# Antibody Fv designs against the thioredoxin domain of mouse nucleoredoxin

The target, the thioredoxin domain of mouse nucleoredoxin: PKPFREVIAGPLLRNNGQSLESSSLEGSHVGVYFSAHWCPPCRSLTRVLVESYRKIKEAGQEFEIIFVSADRSEESFKQYFSEMPWLAVPYTDEARRSRLNRLYGIQGIPTLIVLDPQGEVITRQGRVEVLNDEDCREFPWHPKPVLE

The starting antibody Fv: VH: QVQLVESGGGVVRPGRSLRLSCAASGFTFSDYIMNWVRQAPGKGLEWVAYIEEDGSKTYYRDSVKGRFTISRDDSKNTLYLQMNSLRTEDTAVYYCARDGGGNINGGKRFFDLEVWGLGTTVTVSS VL: DIVMTQSPLSLSVTPGEPASISCRSSQSLLFLDLLNFVDWYLQKPGHSPQLLIFLGSNRFSGVPDRFSGSGSGTEYTLKISRVEAEDVGVYYCMQSYQLPLTFGQGTKLEIK

A model of the two together, with the target as the first chain:
Amino acid sequence: PKPFREVIAGPLLRNNGQSLESSSLEGSHVGVYFSAHWCPPCRSLTRVLVESYRKIKEAGQEFEIIFVSADRSEESFKQYFSEMPWLAVPYTDEARRSRLNRLYGIQGIPTLIVLDPQGEVITRQGRVEVLNDEDCREFPWHPKPVLE
Amino acid sequence: QVQLVESGGGVVRPGRSLRLSCAASGFTFSDYIMNWVRQAPGKGLEWVAYIEEDGSKTYYRDSVKGRFTISRDDSKNTLYLQMNSLRTEDTAVYYCARDGGGNINGGKRFFDLEVWGLGTTVTVSS
Amino acid sequence: DIVMTQSPLSLSVTPGEPASISCRSSQSLLFLDLLNFVDWYLQKPGHSPQLLIFLGSNRFSGVPDRFSGSGSGTEYTLKISRVEAEDVGVYYCMQSYQLPLTFGQGTKLEIK
Repeated sequence: PKPFREVIAGPLLRNNGQSLESSSLEGSHVGVYFSAHWCPPCRSLTRVLVESYRKIKEAGQEFEIIFVSADRSEESFKQYFSEMPWLAVPYTDEARRSRLNRLYGIQGIPTLIVLDPQGEVITRQGRVEVLNDEDCREFPWHPKPVLE
Repeated sequence: QVQLVESGGGVVRPGRSLRLSCAASGFTFSDYIMNWVRQAPGKGLEWVAYIEEDGSKTYYRDSVKGRFTISRDDSKNTLYLQMNSLRTEDTAVYYCARDGGGNINGGKRFFDLEVWGLGTTVTVSS
Repeated sequence: DIVMTQSPLSLSVTPGEPASISCRSSQSLLFLDLLNFVDWYLQKPGHSPQLLIFLGSNRFSGVPDRFSGSGSGTEYTLKISRVEAEDVGVYYCMQSYQLPLTFGQGTKLEIK
């Protein structure tokens, strides 16, 4: 396992412009959210995810989401991020956005990767889990054992 | 400074071969699908071929299939087009292009040609 | 192969006036009732093509907002709200719905 400061590796943005060190996420479950404003399925998932995020936080769970943008301009990134109550990788940090895509083997957007507090992947299917679990009863969505 | 520079064009007779190169700089070459697109004198654009990021799959327009081979050498940041059995209708400016598209969940990929090279001219004449 | 048919093939426009270019596809390019798999490119005289619009209506980075794309299904339009001298060149639509990727014939835009 790697601490979040190694996996995420750098400062994050709140949607109010404040910067946040990734080390402040130690002890939390983290959703790494790959998305873009130009993508209608992404916008649809974002609306659901905002509600899921609210429910998880109101239930007292330690959870943060980090938006990793696939937008093609900083203007589109800012417009889309303004709809999100969570954190983002700075748009200008292209190297970190690319590294995270590669690290998690992103094959398409939207994708939600859910990490445990130690930075290990719980699921790469967070999109499906969120859509199938509107009340977040199974958060953080550990995979069920496969009996084959 | 993302940049693509083609080379290897020239004048050849029908039936001969040429190898085009495209030198890439300013980005992580191995992350991108790469394309060749051509434009005959006074004519429009015609897609020729593309190659996936890891080189595992290649695709060609029918008129060049079996004669042209697209390849890449990621250690040299270079895309190639080997053109065999050239015909007069292959006469064109050849562009390489970086594909900026992506996969959309639901199983569909879109393609777009977001960065283009300067082009290299191939003339096939008797 | 999907055939892309542009009209007109040539335009002469007074600076400051609008321009409109149409592109028709031989089959629908609409996916999931939301995504139109059409790009628009501009090739300025003596230059390589450049991407203007992707997925039907999204402006690429750095493209002025006087350019807009619209349409759905089999009919697509590129509009320039106020043509400037730098907009001269040949405009191409391209479908990215399936291989082979195919372009329209091009529309030459000139300043009158």

The site on the target lay largely in loops, which supplied W38, C39, R72, S73 and the stretch I106, Q107, G108, I109 and P110. Helices added P40, P41, S98, R102 and R127, and a strand added T111. It therefore offered a mixture of nonpolar rings, positively charged side chains and polar backbone groups.

Antibody residues are marked HC for the heavy chain or LC for the light chain, and numbering runs sequentially along each chain rather than following an antibody scheme. Each design was made from, and compared with, the best one so far, called the incumbent. All structures and binding outcomes described here were computed, not measured.

Design 1. The change LC F54->M replaced a framework phenylalanine with a flexible, sulfur-containing side chain. The starting antibody could not be placed reliably on the target, so the partners of the old ring were unknown. The change was predicted to destabilize the complex and was dropped. Methionine had no trustworthy contacts either. It preserves hydrophobic character but gives up a flat, rigid shape, so one possible reading was that shape mattered here.

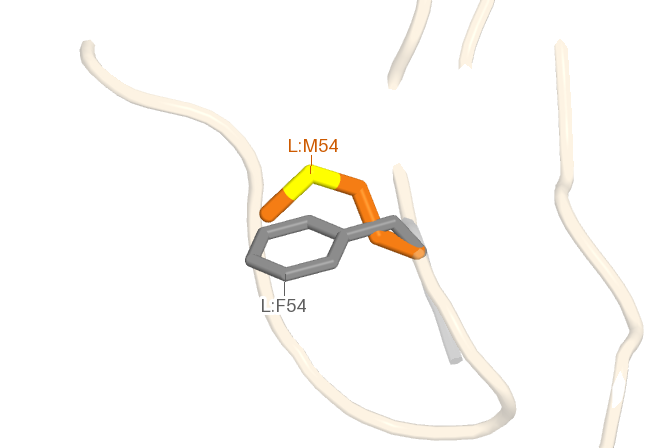
LC F54->M is shown with the old binder laid onto the new pose, the old side chain gray and the new one orange; target residues, blue in these close-ups, were too distant to draw. Only one of the repeated predictions is pictured each time, with dashes for its possible hydrogen bonds; the text counts only contacts that most of the models share.

Design 2. At the same position, whose contacts were undefined, LC F54->Y kept the ring and added a hydroxyl at its tip. This was predicted to destabilize the complex, and the start remained the incumbent. The pose was too uncertain to explain the result, but an aromatic ring alone was evidently insufficient. A hydroxyl can be costly when it is shielded from water without a hydrogen-bond partner.

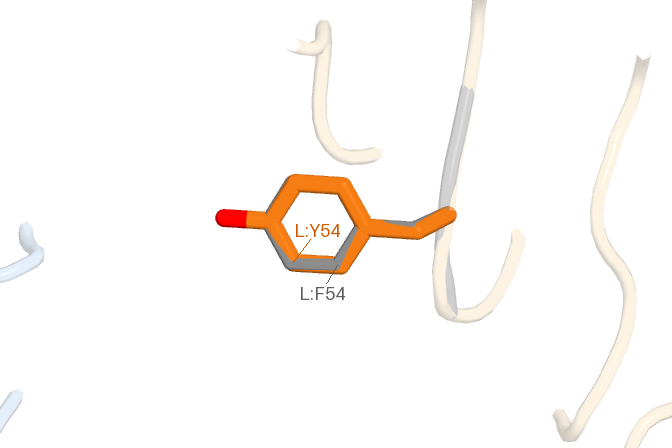
LC F54->Y is shown with the old binder overlaid on the new pose and no target residue near enough to draw.

Design 3. HC F110->V exchanged a large aromatic residue in CDR-H3, the third binding loop of the heavy chain, for a small branched one. What the phenylalanine touched in the incumbent could not be established. Valine was predicted to destabilize the complex, so phenylalanine stayed. No dependable pose emerged, although the loss of a broad nonpolar surface was a plausible cause.

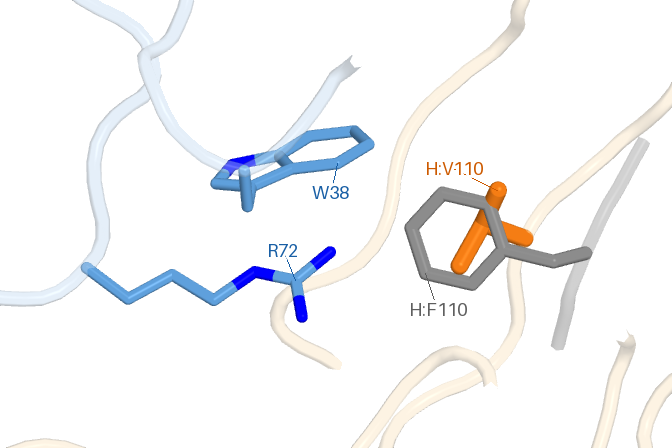
HC F110->V is shown with target W38 and R72.

Design 4. Also in CDR-H3, HC N103->L replaced an asparagine of unknown contacts with a nonpolar residue of similar size. The predicted stability of the complex was about the same, and the incumbent was retained. Leucine could not be assigned partners with any confidence. The tie suggested that the amide's ability to form hydrogen bonds was not essential in this background.

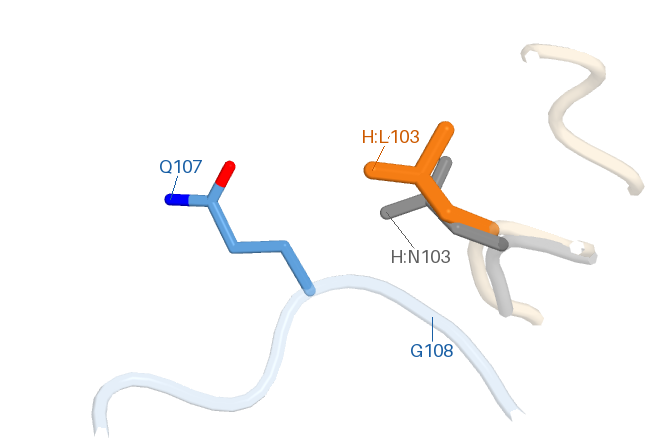
HC N103->L is shown with target Q107 and G108.

Design 5. HC D112->Q removed a negative charge from CDR-H3 and lengthened the side chain by one carbon. The aspartate had no established partner in the starting model. Glutamine was predicted to destabilize the complex and was not carried forward. With the new pose also unreliable, this design alone could not separate the effect of charge from that of length.

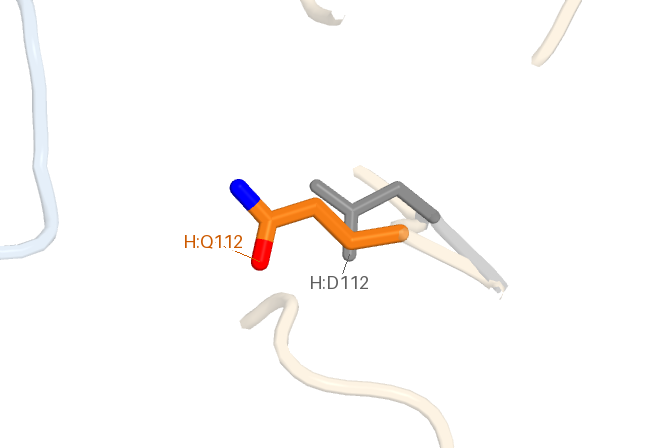
HC D112->Q is shown with the old binder superposed on the new pose and no target residue within drawing range.

Design 6. HC N105->H put an imidazole ring in place of a small CDR-H3 amide whose contacts were unresolved. The prediction was a destabilized complex, which left the incumbent in place. The modelled placement was too doubtful to show why. Both side chains can donate and accept hydrogen bonds, so histidine's extra bulk or the different spacing of its polar atoms may have been responsible.

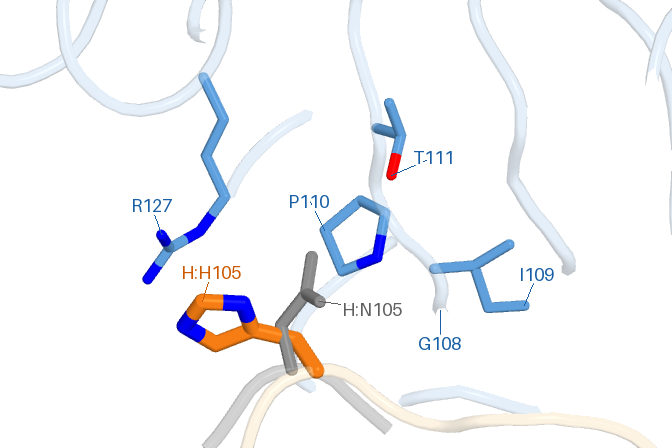
HC N105->H is shown with target G108, I109, P110, T111 and R127.

Design 7. HC D112->E kept the negative charge but moved it one carbon farther from the backbone. As before, the aspartate's partners were unknown. Even this conservative change was predicted to destabilize the complex, and it was set aside. There were no reliable new contacts to inspect. Glutamine and glutamate share the extra carbon, however, which suggested that the short reach of aspartate mattered.

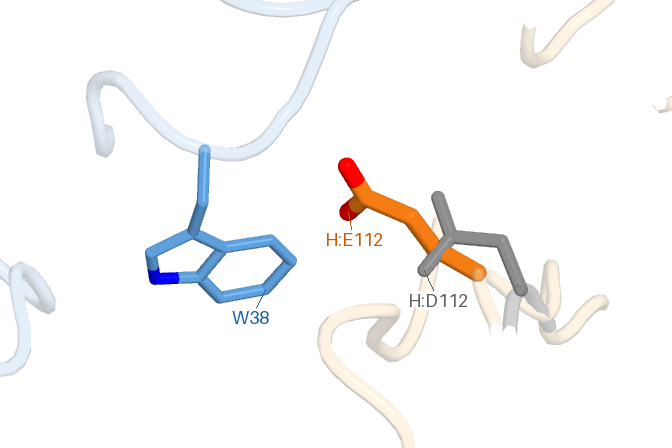
HC D112->E is shown with target W38, the old binder laid onto the new pose.

Design 8. LC F54->L replaced the framework ring, still without assigned contacts, with a branched aliphatic side chain. Leucine was predicted to destabilize the complex, so the incumbent stood. Its pose was uncertain, but the outcome agreed with that of methionine: hydrophobicity without a flat ring seemed not to be enough.

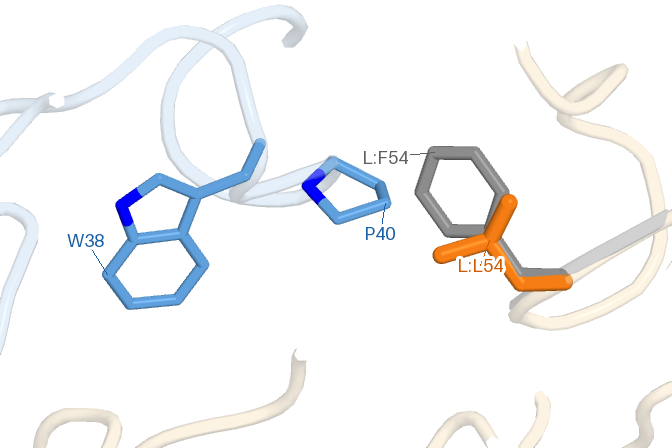
LC F54->L is shown with target W38 and P40, the old binder overlaid on the new pose.

Design 9. LC F54->W substituted a larger indole for the same phenylalanine, whose place against the target remained unsettled. The complex was predicted to be about as stable as before, and phenylalanine was kept. Contacts again offered no explanation. Taken together, the variants suggested a preference for a largely nonpolar aromatic face, since methionine and leucine lacked the ring and tyrosine gave it a polar tip.

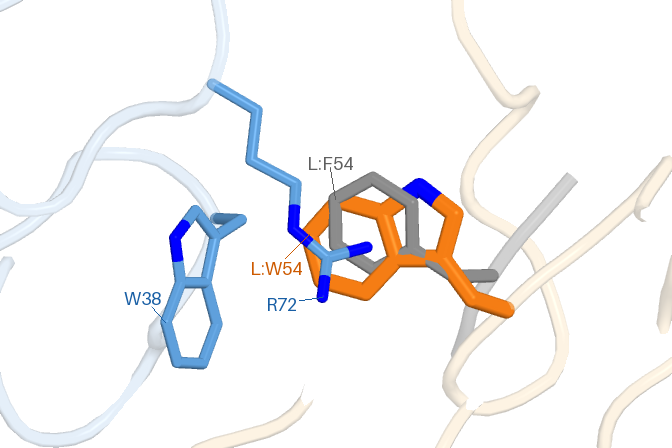
LC F54->W is shown with target W38 and R72.

Design 10. HC G101->V added a branched side chain to a CDR-H3 glycine with no known target contacts. This change was predicted to destabilize the complex and was discarded. The resulting pose could not be trusted. Glycine can adopt backbone angles that valine cannot easily reach, so the change may have strained or crowded the loop.

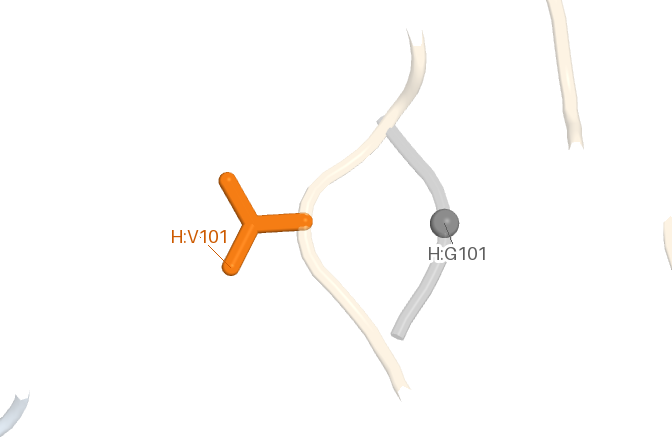
HC G101->V is shown with the old binder laid onto the new pose and no target residue close enough to appear.

Design 11. In CDR-L1, LC L35->F replaced a leucine of undetermined contacts with an aromatic ring. The change was predicted to stabilize the complex, and this design became the incumbent. The antibody now had a credible pose, in which LC F35 lay against target C39, P40 and P41. Proline rings pack well against aromatic faces, so phenylalanine probably covered this nonpolar patch better than leucine could.

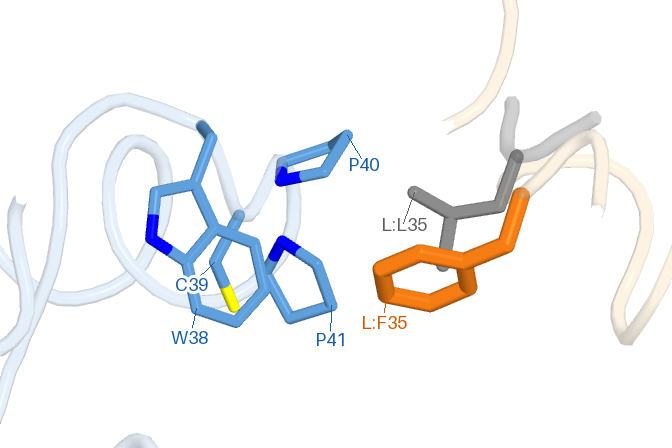
LC L35->F is shown with target W38, C39, P40 and P41.

Design 12. With LC F35 in place, LC S61->R lengthened a CDR-L2 residue that had only grazed target R72 and S73. Arginine was predicted to stabilize the complex and was carried forward in a new incumbent. LC R61 formed a hydrogen bond to the backbone of target R72 and rested against target S73. Since both arginines are positive, the benefit probably came from reach: the long side chain could engage a loop that serine scarcely met.

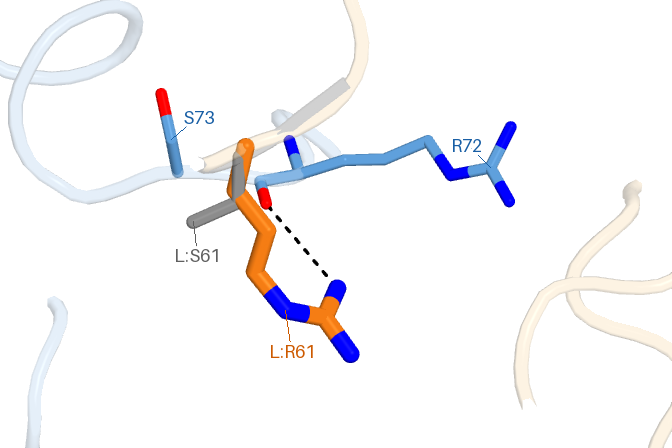
LC S61->R is shown with target R72 and S73.

Design 13. LC F60->Y added a hydroxyl to the neighbouring CDR-L2 ring, which had packed against target R72. Relative to design 12, this was predicted to destabilize the complex, and phenylalanine stayed. Tyrosine still contacted target R72, but LC R61 lost its hydrogen bond to that residue's backbone. The hydroxyl may have shifted the local packing, preserving the ring's own contact at a neighbour's expense.

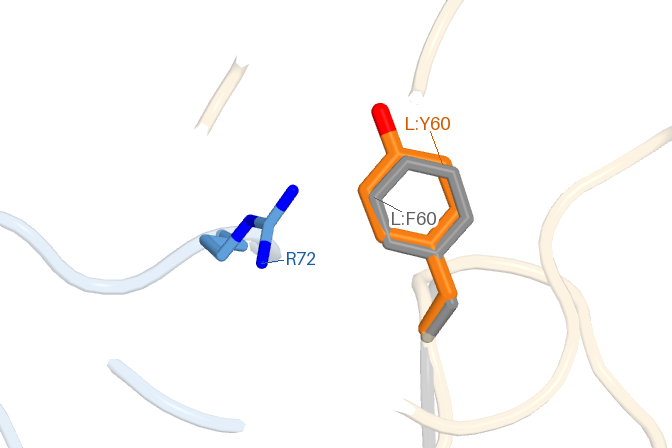
LC F60->Y is shown with target R72.

Design 14. LC L34->D placed a negative charge in CDR-L1, where leucine had leaned on target P40 and P41. Aspartate was predicted to stabilize the complex, and the design replaced the incumbent. LC D34 touched the same prolines, while the adjacent LC F35 gained a contact with target W38. No salt bridge appeared for the aspartate, so the benefit may have been indirect, with a smaller, more polar residue letting the loop present its ring more fully.

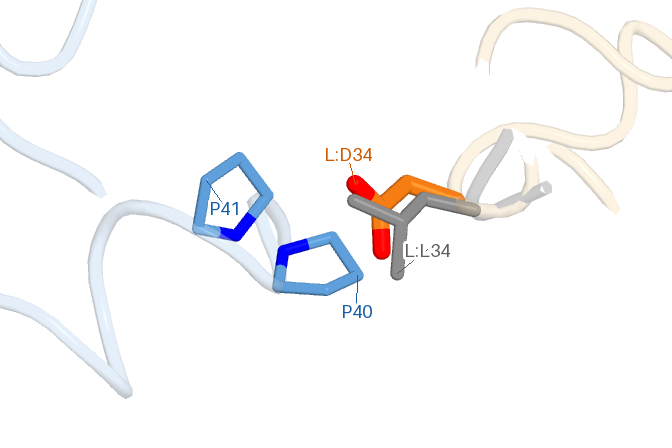
LC L34->D is shown with target P40 and P41.

The best design overall was design 14, which carried LC L34->D + LC L35->F + LC S61->R. It was predicted to form a far more stable complex than the start, and its interface was modelled with confidence.

Its sequence: VH: QVQLVESGGGVVRPGRSLRLSCAASGFTFSDYIMNWVRQAPGKGLEWVAYIEEDGSKTYYRDSVKGRFTISRDDSKNTLYLQMNSLRTEDTAVYYCARDGGGNINGGKRFFDLEVWGLGTTVTVSS VL: DIVMTQSPLSLSVTPGEPASISCRSSQSLLFLDDFNFVDWYLQKPGHSPQLLIFLGSNRFRGVPDRFSGSGSGTEYTLKISRVEAEDVGVYYCMQSYQLPLTFGQGTKLEIK

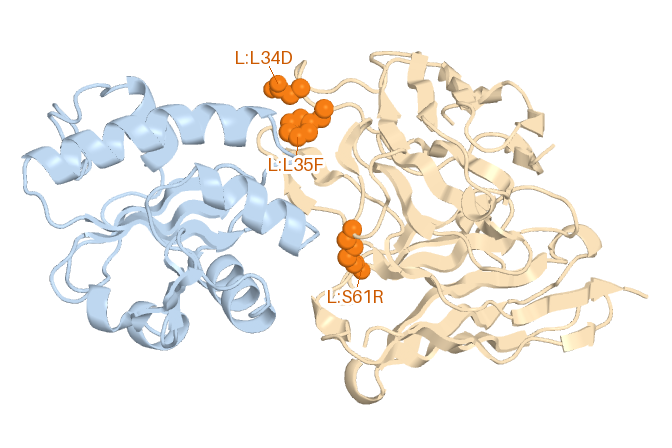
The whole final complex is shown with the target pale blue, the binder pale orange and the side chains that differ from the start as orange spheres.

In that model, the predictions favored aromatic cover for the target patch from W38 to P41. LC F35 spanned this patch, with LC D34 beside it on the prolines. Target W38 was also surrounded by HC I104, HC F110, LC F54, LC L55 and LC N58. This packing offered a likely reason for keeping broad rings at HC 110 and LC 54.

Target R72 was the other focus, and it favored acidic partners together with nonpolar rings. It formed salt bridges with HC D112 and HC E114, hydrogen-bonded to the backbone of HC G100, and lay against LC F54 and LC F60. LC R61 still met target S73, although its earlier backbone hydrogen bond was not among the final contacts. Elsewhere, HC N105 packed against target G108 and I109 and hydrogen-bonded to the backbone of target I109 and P110, a role suited to a compact amide. HC N103 touched target Q107, and HC D31 formed a salt bridge with target R102. Several of these residues, including HC D31 and HC E114, were never varied, so their importance rested on the model alone.

For this target, then, the predictions favored phenylalanine at LC 35, LC 60 and HC 110, phenylalanine or tryptophan at LC 54, aspartate at LC 34 and HC 112, asparagine at HC 105 and arginine at LC 61. HC 103 tolerated leucine in the starting background. They argued against adding a hydroxyl at LC 54 or LC 60, removing the ring at LC 54 or HC 110, lengthening HC D112, and adding bulk at HC G101 or HC N105.